Scientist: The site on this target, a hydrogenase maturation protease from Campylobacterales, features a helical glutamate right after a proline. The binder is an antibody Fv, numbered sequentially along each chain.

The target sequence is MRVIIGYGNELRGEDAFGVDTIKKLQKLCLKNTKLISMHQLTPEIVLELLEADEIIFIDACYNEKNHYALACSLTEQNTSNLSHHISPKTIIHMLKSLYANEPKFFIYSMMSKNFDEIEDIKRYNECVDSVAEKLAPKVDKAIFG

The starting Fv is VH: QVQLQESGPGLVKPSETLSLTCTVSGFSVRDYYLHWVRQAPGKGLEWLGVIGLKGGTIYNTPFTSRLTISVDTSKNQFSLKLSSVTAADTAVYYCARSENSVFDHWGQGTLVTVSS VL: EIVLTQSPDFQSVTPKEKVTITCRASQSVHNYLHWYQQKPDQSPKLLIKHATTLESGIPSRFSGSGSGTDFTLTINSLEAEDAATYYCQQSFILPLTFGQGTKLEIK

Predicted complex (target, then binder):
């Protein structure tokens, strides 16, 4: 089972990216996928990950130079200095140490310099759509419209 | 008006199973992480374990072989069973709800005495 | 596991005085540190969440400070009803852990 976790503060502008991406994914028929949306990561979330083969984290990361750049990595993009919250690495460590579970994981991050508002809604939504498309390829190739 | 209330026998014999139920109101057991915490007389608080939204559990290390936490969504209850009890398990047992890993609501607690 | 060590274990205090209680974590918990008050024969009551945030309905004489490994609970002007045991709790990683407690008594 794949679990996709989008997290961030919906009241802090572009920090909503993870949550908004989950909203987009919820409109799709995803197979063998569990979607989780949350304000911040907490240690109890590991209880929802015990059966996961793959975990995908979606967030926004502060970056002055690369606004609206998208990254996919096996580690956090930078220190979460705009977030005083538990990191994906902490969650994965707890799964390994408490359950001997080592799922594959990826972190999709949108680089943002504006956590007060959505600076460019068109580009922001293009980022949401781009991540959603990477995670939910079309399941029926016969659909033409 | 969020409420949690523990219930169960106040006296349990050594080697038997301690069994408690927490009845909740004002929220659904499906929507929150639910915990058991205990306090031996004159001692501090000890976290026992948590049950997740889909019934997964994590127990504190000393209790992994003896503790079972379960949920009954139809009754809006969750429960604790602690097997093979000794006098060291005499304590006040609390059920608690967490929000963002903070215990914002606690039951009143119930004293369980382990004695012959 | 993260061990929380409170200081002092016990303090006899006079009303209207300023009281400080400390909590030290064995490793950084960032701001995932919370404070509870427990009066005799009562369940714990949340006072401070995330190191500094006062819970709704808690008197403003209570405050919290610190981050990382060193945290302080302050009662700025002690009231008689503040006689209780105080616990810190971390929520950074499982298992969740509590400090050993600090008991305040009125002189």
């Amino acid at each position: 089972m794949r679990v996709i976790i989008g997290y961030g503060n919906e009241l802090r502008g572009e920090d909503a990216f993870g949550v908004d991406t989950i909203k987009k994914l919820q409109k799709l028929c995803l197979k063998n996928t569990k979607l989780i949306s949350m304000h911040q990561l907490t240690p109890e979330i590991v209880l929802e990950l015990l059966e996961a083969d793959e975990i995908i984290f979606i967030d926004a990361c502060y970056n002055e130079k690369n606004h609206y750049a998208l990254a996919c990595s096996l580690t956090e993009q930078n220190t979460s200095n705009l977030s005083h919250h538990i990191s994906p690495k902490t969650i994965i460590h707890m799964l390994k140490s408490l359950y001997a579970n080592e799922p594959k994981f990826f972190i999709y991050s949108m680089m943002s310099k504006n956590f007060d508002e959505i600076e460019d809604i068109k580009r922001y939504n293009e980022c949401v759509d781009s991540v959603a498309e990477k995670l939910a390829p079309k399941v029926d190739k016969a659909i033409f419209g | 008006q969020v409420q949690l209330q523990e219930s169960g026998p106040g006296l349990v014999k050594p080697s038997e199973t301690l069994s408690l139920t927490c009845t909740v109101s004002g929220f659904s057991v499906r929507d929150y992480y639910l915990h058991w915490v205990r306090q031996a007389p004159g001692k501090g608080l000890e976290w026992l374990g948590v049950i997740g939204l889909k019934g997964g559990t994590i127990y504190n290390t000393p209790f992994t072989s003896r503790l079972t936490i379960s949920v009954d969504t139809s009754k809006n209850q969750f429960s604790l069973k602690l097997s093979s009890v000794t006098a060291a398990d005499t304590a006040v047992y609390y059920c608690a709800r967490s929000e963002n890993s903070v215990f914002d609501h606690w039951g009143q607690g119930t004293l369980v005495t382990v004695s012959s | 596991e993260i061990v929380l060590t409170q200081s002092p274990d016990f303090q006899s205090v006079t009303p209207k005085e300023k009281v400080t209680i400390t909590c030290r974590a064995s490793q950084s918990v960032h701001n995932y540190l919370h404070w509870y008050q427990q009066k005799p024969d009562q369940s714990p009551k949340l006072l401070i969440k995330h190191a500094t945030t006062l819970e709704s309905g808690i008197p403003s004489r209570f405050s919290g400070s610190g981050s990382g490994t060193d945290f302080t609970l302050t009662i700025n002007s002690l009231e008689a009803e503040d006689a209780a045991t105080y616990y810190c709790q971390q929520s950074f990683i499982l298992p969740l852990t509590f400090g050993q407690g600090t008991k305040l008594e009125i002189k």

What surrounds that glutamate?

Colleague: Target Glu44 meets heavy Tyr33, His35, Ser98 and Ser101. The heavy chain also reaches target Leu47 and Glu48, while the light chain covers target Pro43, His85, Ile86, Met94 and Leu98. All structures and effects on binding here are computed judgments of a predicted interface, not measurements.

Scientist: What happens with tyrosine in place of both heavy Leu53, in CDR-H2, and heavy Ser101, in CDR-H3?

Colleague: That mutant is computed to be strongly unfavorable. Leu53 lies against target Glu48 and hydrogen-bonds to it through the backbone, while Ser101 touches target Pro43 and hydrogen-bonds to Glu44. Neither tyrosine can be placed reliably, and this pair alone cannot separate their effects.

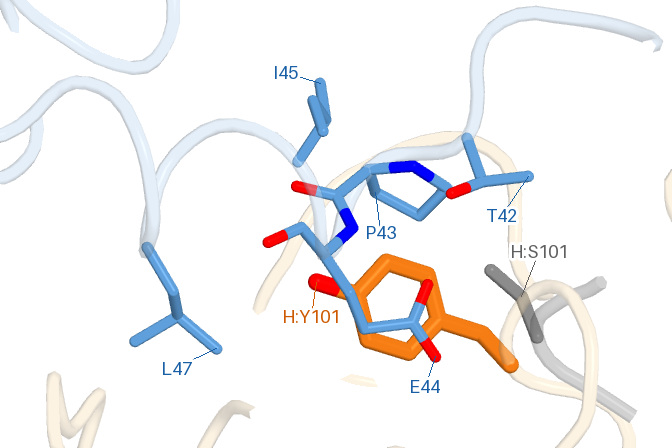
Tyrosine (orange) in place of heavy Ser101 (gray), overlaid on the earlier pose, with target Thr42, Pro43, Glu44, Ile45 and Leu47 in blue. The close-ups each come from a single predicted structure, whose polar contacts are dashed; some don't hold up in repeat predictions, and the text doesn't count them.

Scientist: And serine in place of heavy His35, in CDR-H1, with lysine in place of heavy Leu53?

Colleague: Together they are computed to be unfavorable. The original residues rest against target Glu44 and Glu48, respectively. Either contact might suffer, but the new arrangement is uncertain.

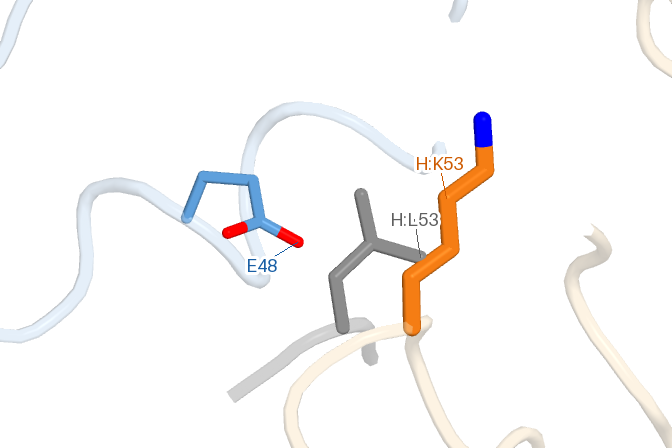
Lysine in place of heavy Leu53, with target Glu48.

Scientist: What about serine in place of heavy Lys54, in CDR-H2?

Colleague: It is computed to be favorable, and this mutant becomes the parent sequence on which further mutations are made. The lysine sits near target Lys34, positive beside positive. Serine probably relieves that repulsion, and it hydrogen-bonds to both target Lys34 and Glu48.

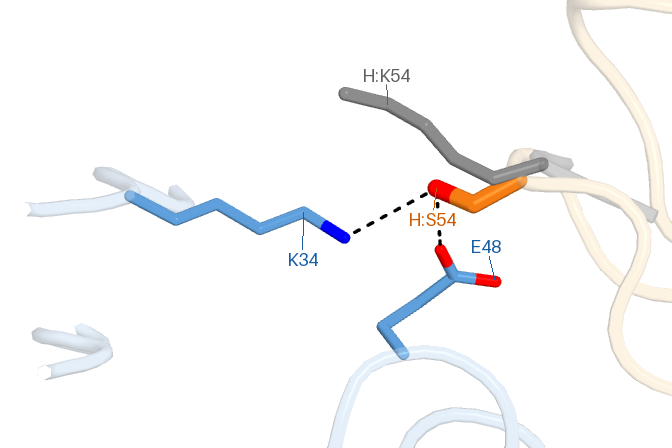
Serine in place of heavy Lys54, with target Lys34 and Glu48.

Scientist: How does alanine fare in place of heavy Tyr33, in CDR-H1?

Colleague: The computed effect is very unfavorable. Tyrosine lies across target Glu44, Leu47 and Glu48 and hydrogen-bonds to Glu48. The mutant's geometry is unresolved, but a methyl group could hardly replace both ring and hydroxyl.

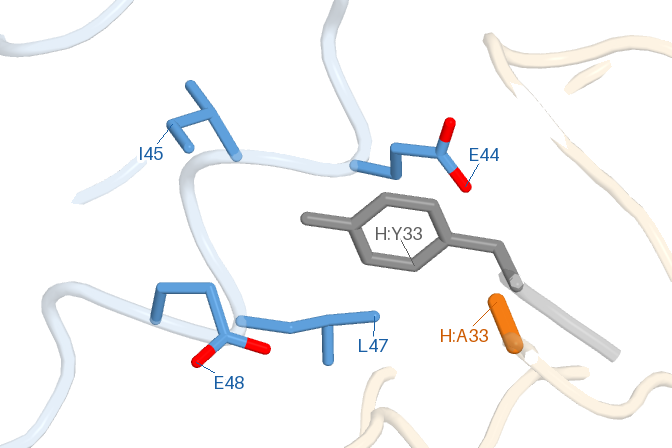
Alanine in place of heavy Tyr33, with target Glu44, Ile45, Leu47 and Glu48.

Scientist: And lysine in place of heavy Ser101?

Colleague: That is computed to be highly unfavorable. In the parent sequence, serine fits against target Thr42 and Pro43 while bonding to Glu44. Lysine has no dependable placement. Its charge complements glutamate, but it may simply be too long.

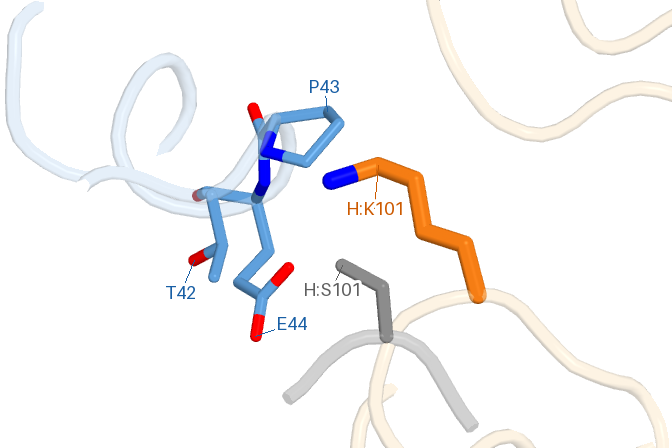
Lysine in place of heavy Ser101, with target Thr42, Pro43 and Glu44.

Scientist: In CDR-L3, what about leucine in place of light Ile93 and proline in place of light Leu94?

Colleague: The pair is computed to be unfavorable. Position 93 touches target Met94 either way, whereas position 94 trades target Pro43 and Leu98 for Met94. Lost hydrophobic coverage or a stiffer loop could be responsible, though neither mutation is isolated.

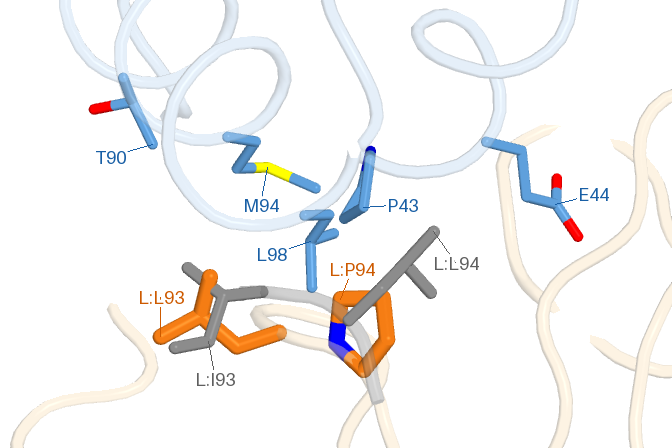
Leucine and proline in place of light Ile93 and Leu94, with target Pro43, Met94 and Leu98.

Scientist: And tryptophan in place of light Tyr32, in CDR-L1, with phenylalanine in place of light Leu94?

Colleague: This combination is computed to be favorable, so both enter the parent sequence. Tyrosine contacts target His85 and Ile86, bonding to the latter's backbone; tryptophan covers Thr42, Pro43 and His85. Phenylalanine exchanges target Pro43 and Leu98 for Glu44, Val46, Leu47 and Tyr99, with a backbone hydrogen bond to Tyr99.

Elsewhere, heavy Ser101 settles against target Glu44, while light His30 loses target Ser83 and His84, and light Ile93 loses target Met94. Broader aromatic coverage of the helix plausibly outweighs these losses, but the credit belongs to the pair.

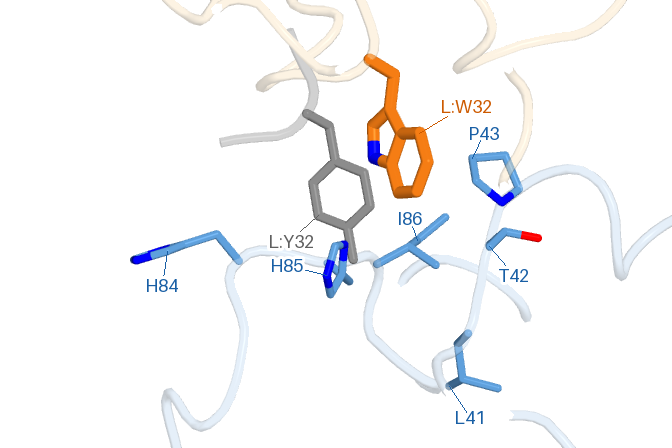
Tryptophan in place of light Tyr32, with target Thr42, Pro43, His85 and Ile86.

Scientist: What does arginine do in place of heavy Gly56, in CDR-H2?

Colleague: It is computed to be about neutral, so glycine stays. Glycine only grazes target Leu47, whereas arginine reaches Leu47, Leu50 and Glu51, forming a salt bridge with the last. However, heavy Ile58 loses target Tyr99, which may offset the gain.

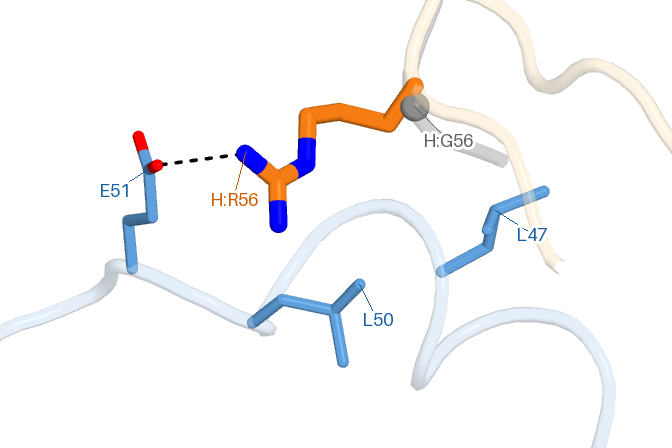
Arginine in place of heavy Gly56, with target Leu47, Leu50 and Glu51.

Scientist: And histidine in place of heavy Leu53?

Colleague: The prediction hardly moves, and leucine remains. Histidine keeps both the contact and the backbone hydrogen bond with target Glu48, although heavy Ser101 loses a bond to target Glu44. A backbone bond needs no particular side chain, which may explain why this swap is tolerated.

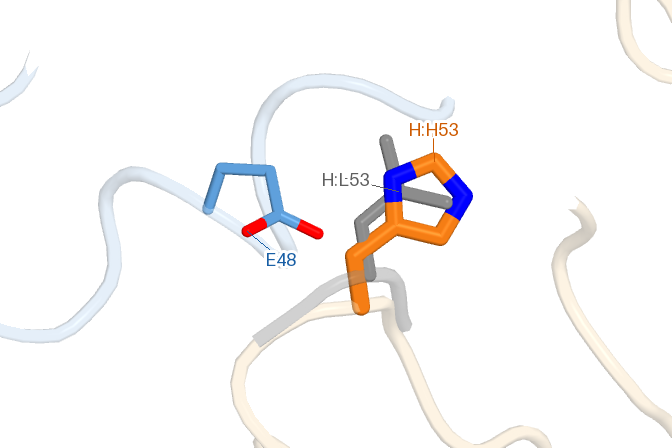
Histidine in place of heavy Leu53, with target Glu48.

Scientist: How about asparagine in place of heavy Ser101?

Colleague: That mutation is computed to be unfavorable. Asparagine still touches target Glu44 and keeps the backbone bond, but serine's side-chain bond is gone. Heavy His35 also loses its bond to that glutamate, and light Trp32 loses target His85. Alongside the lysine and tyrosine mutants, this suggests a tight space suited to a small hydroxyl.

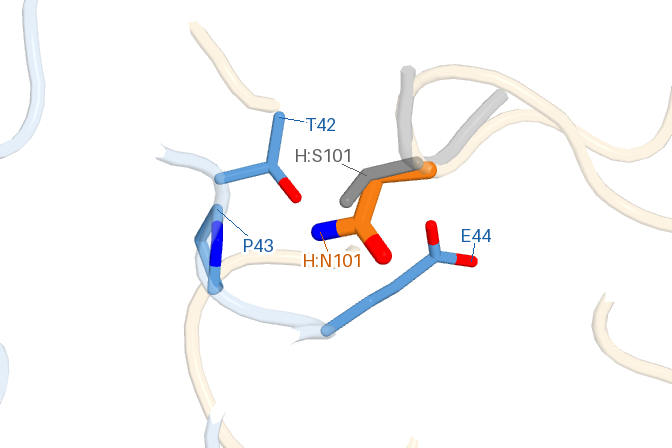
Asparagine in place of heavy Ser101, with target Thr42, Pro43 and Glu44.

Scientist: And threonine in place of light Ser91, in CDR-L3?

Colleague: Computed binding is essentially unchanged, so serine is kept. Either residue merely brushes target Pro43. Heavy Asn100 gains contact with target Gln40 while light Phe92 loses target Ile86, perhaps an even trade.

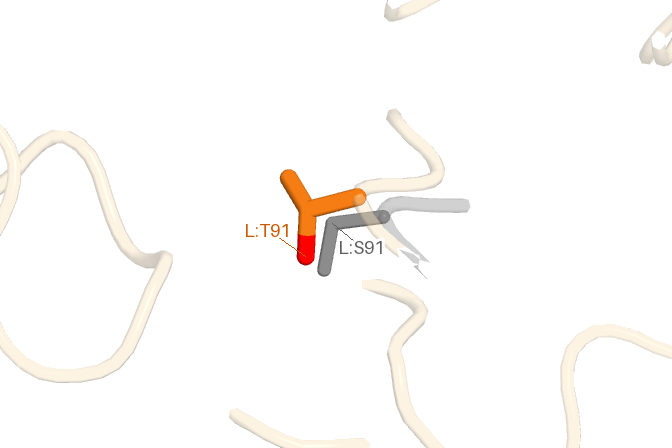
Threonine in place of light Ser91, with no target residue close enough to draw.

Scientist: What about tyrosine in place of neighboring light Phe92?

Colleague: It comes out roughly neutral in the prediction and is not carried forward. Phenylalanine rests on target Ile86 and Thr90, while tyrosine only skims those residues, Pro43 and Met94. The contacts don't explain why the looser fit costs so little.

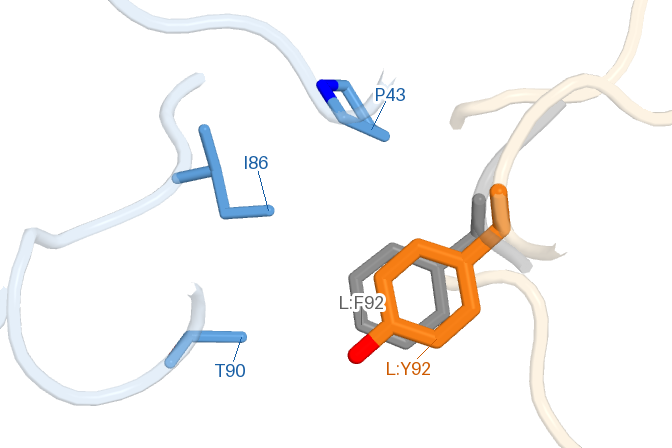
Tyrosine in place of light Phe92, with target Pro43, Ile86 and Thr90.

Scientist: And asparagine in place of light Trp32?

Colleague: The change is computed to be unfavorable. Tryptophan's coverage of target Thr42, Pro43 and His85 gives way to glancing contact with His84 and Ile86. Light Phe94 shifts from target Val46 to Pro43, light Ile93 regains target Met94, and heavy Ser101 sits less snugly on target Glu44. A small amide apparently cannot substitute for a broad ring.

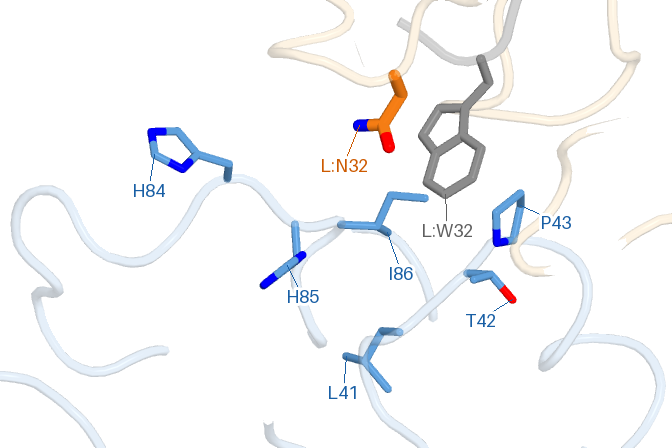
Asparagine in place of light Trp32, with target Thr42, Pro43, His84, His85 and Ile86.

Scientist: How does asparagine fare in place of light Leu96, in CDR-L3?

Colleague: It is computed to be favorable and joins the parent sequence. Neither residue consistently touches the target, so the contacts offer no explanation.

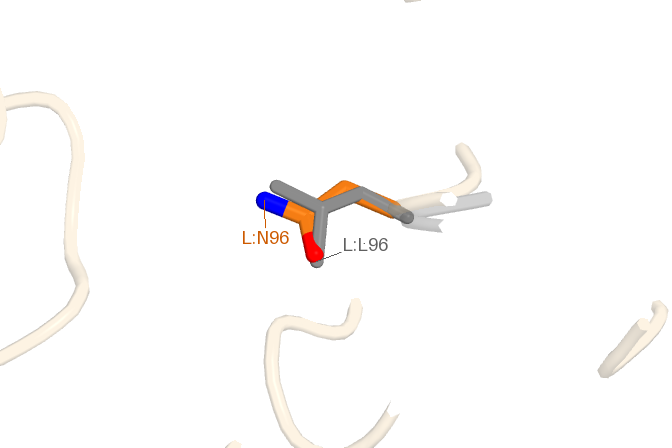
Asparagine in place of light Leu96, with no target residue close enough to draw.

Scientist: Which sequence ranks highest overall?

Colleague: The one combining heavy Ser54 with light Trp32, Phe94 and Asn96: VH: QVQLQESGPGLVKPSETLSLTCTVSGFSVRDYYLHWVRQAPGKGLEWLGVIGLSGGTIYNTPFTSRLTISVDTSKNQFSLKLSSVTAADTAVYYCARSENSVFDHWGQGTLVTVSS VL: EIVLTQSPDFQSVTPKEKVTITCRASQSVHNWLHWYQQKPDQSPKLLIKHATTLESGIPSRFSGSGSGTDFTLTINSLEAEDAATYYCQQSFIFPNTFGQGTKLEIK

Its predicted binding is far more favorable than that of the starting Fv, with moderate confidence in the modelled interface.

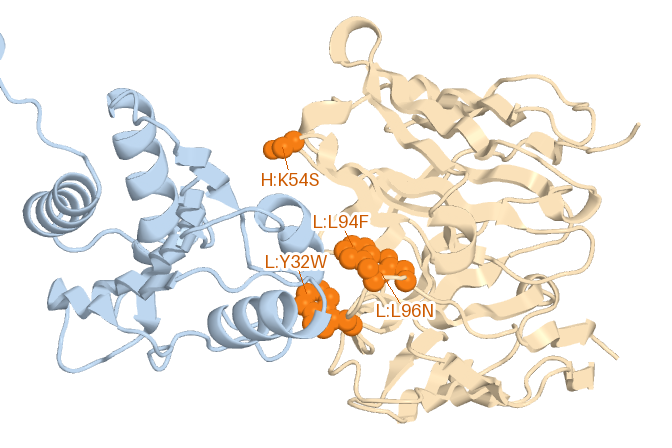
The final complex, with the target pale blue, the binder pale orange and side chains differing from the start as orange spheres.

Scientist: So what does this target want from a binder?

Colleague: The predictions favor hydrogen bonds to target Glu44 and Glu48, with aromatic rings over their helix. On the heavy chain, that means tyrosine at 33, a small serine at 101 supported by His35 and Ser98, and a neutral serine at 54, beside target Lys34. On the light chain, they favor tryptophan at 32 together with phenylalanine at 94, plus asparagine at 96 for reasons that remain unclear.

They argue against positive charge at heavy 54, larger side chains at heavy 101, and removing the rings at heavy 33 or light 32. Extra contacts, even a salt bridge from heavy 56, need not improve predicted binding.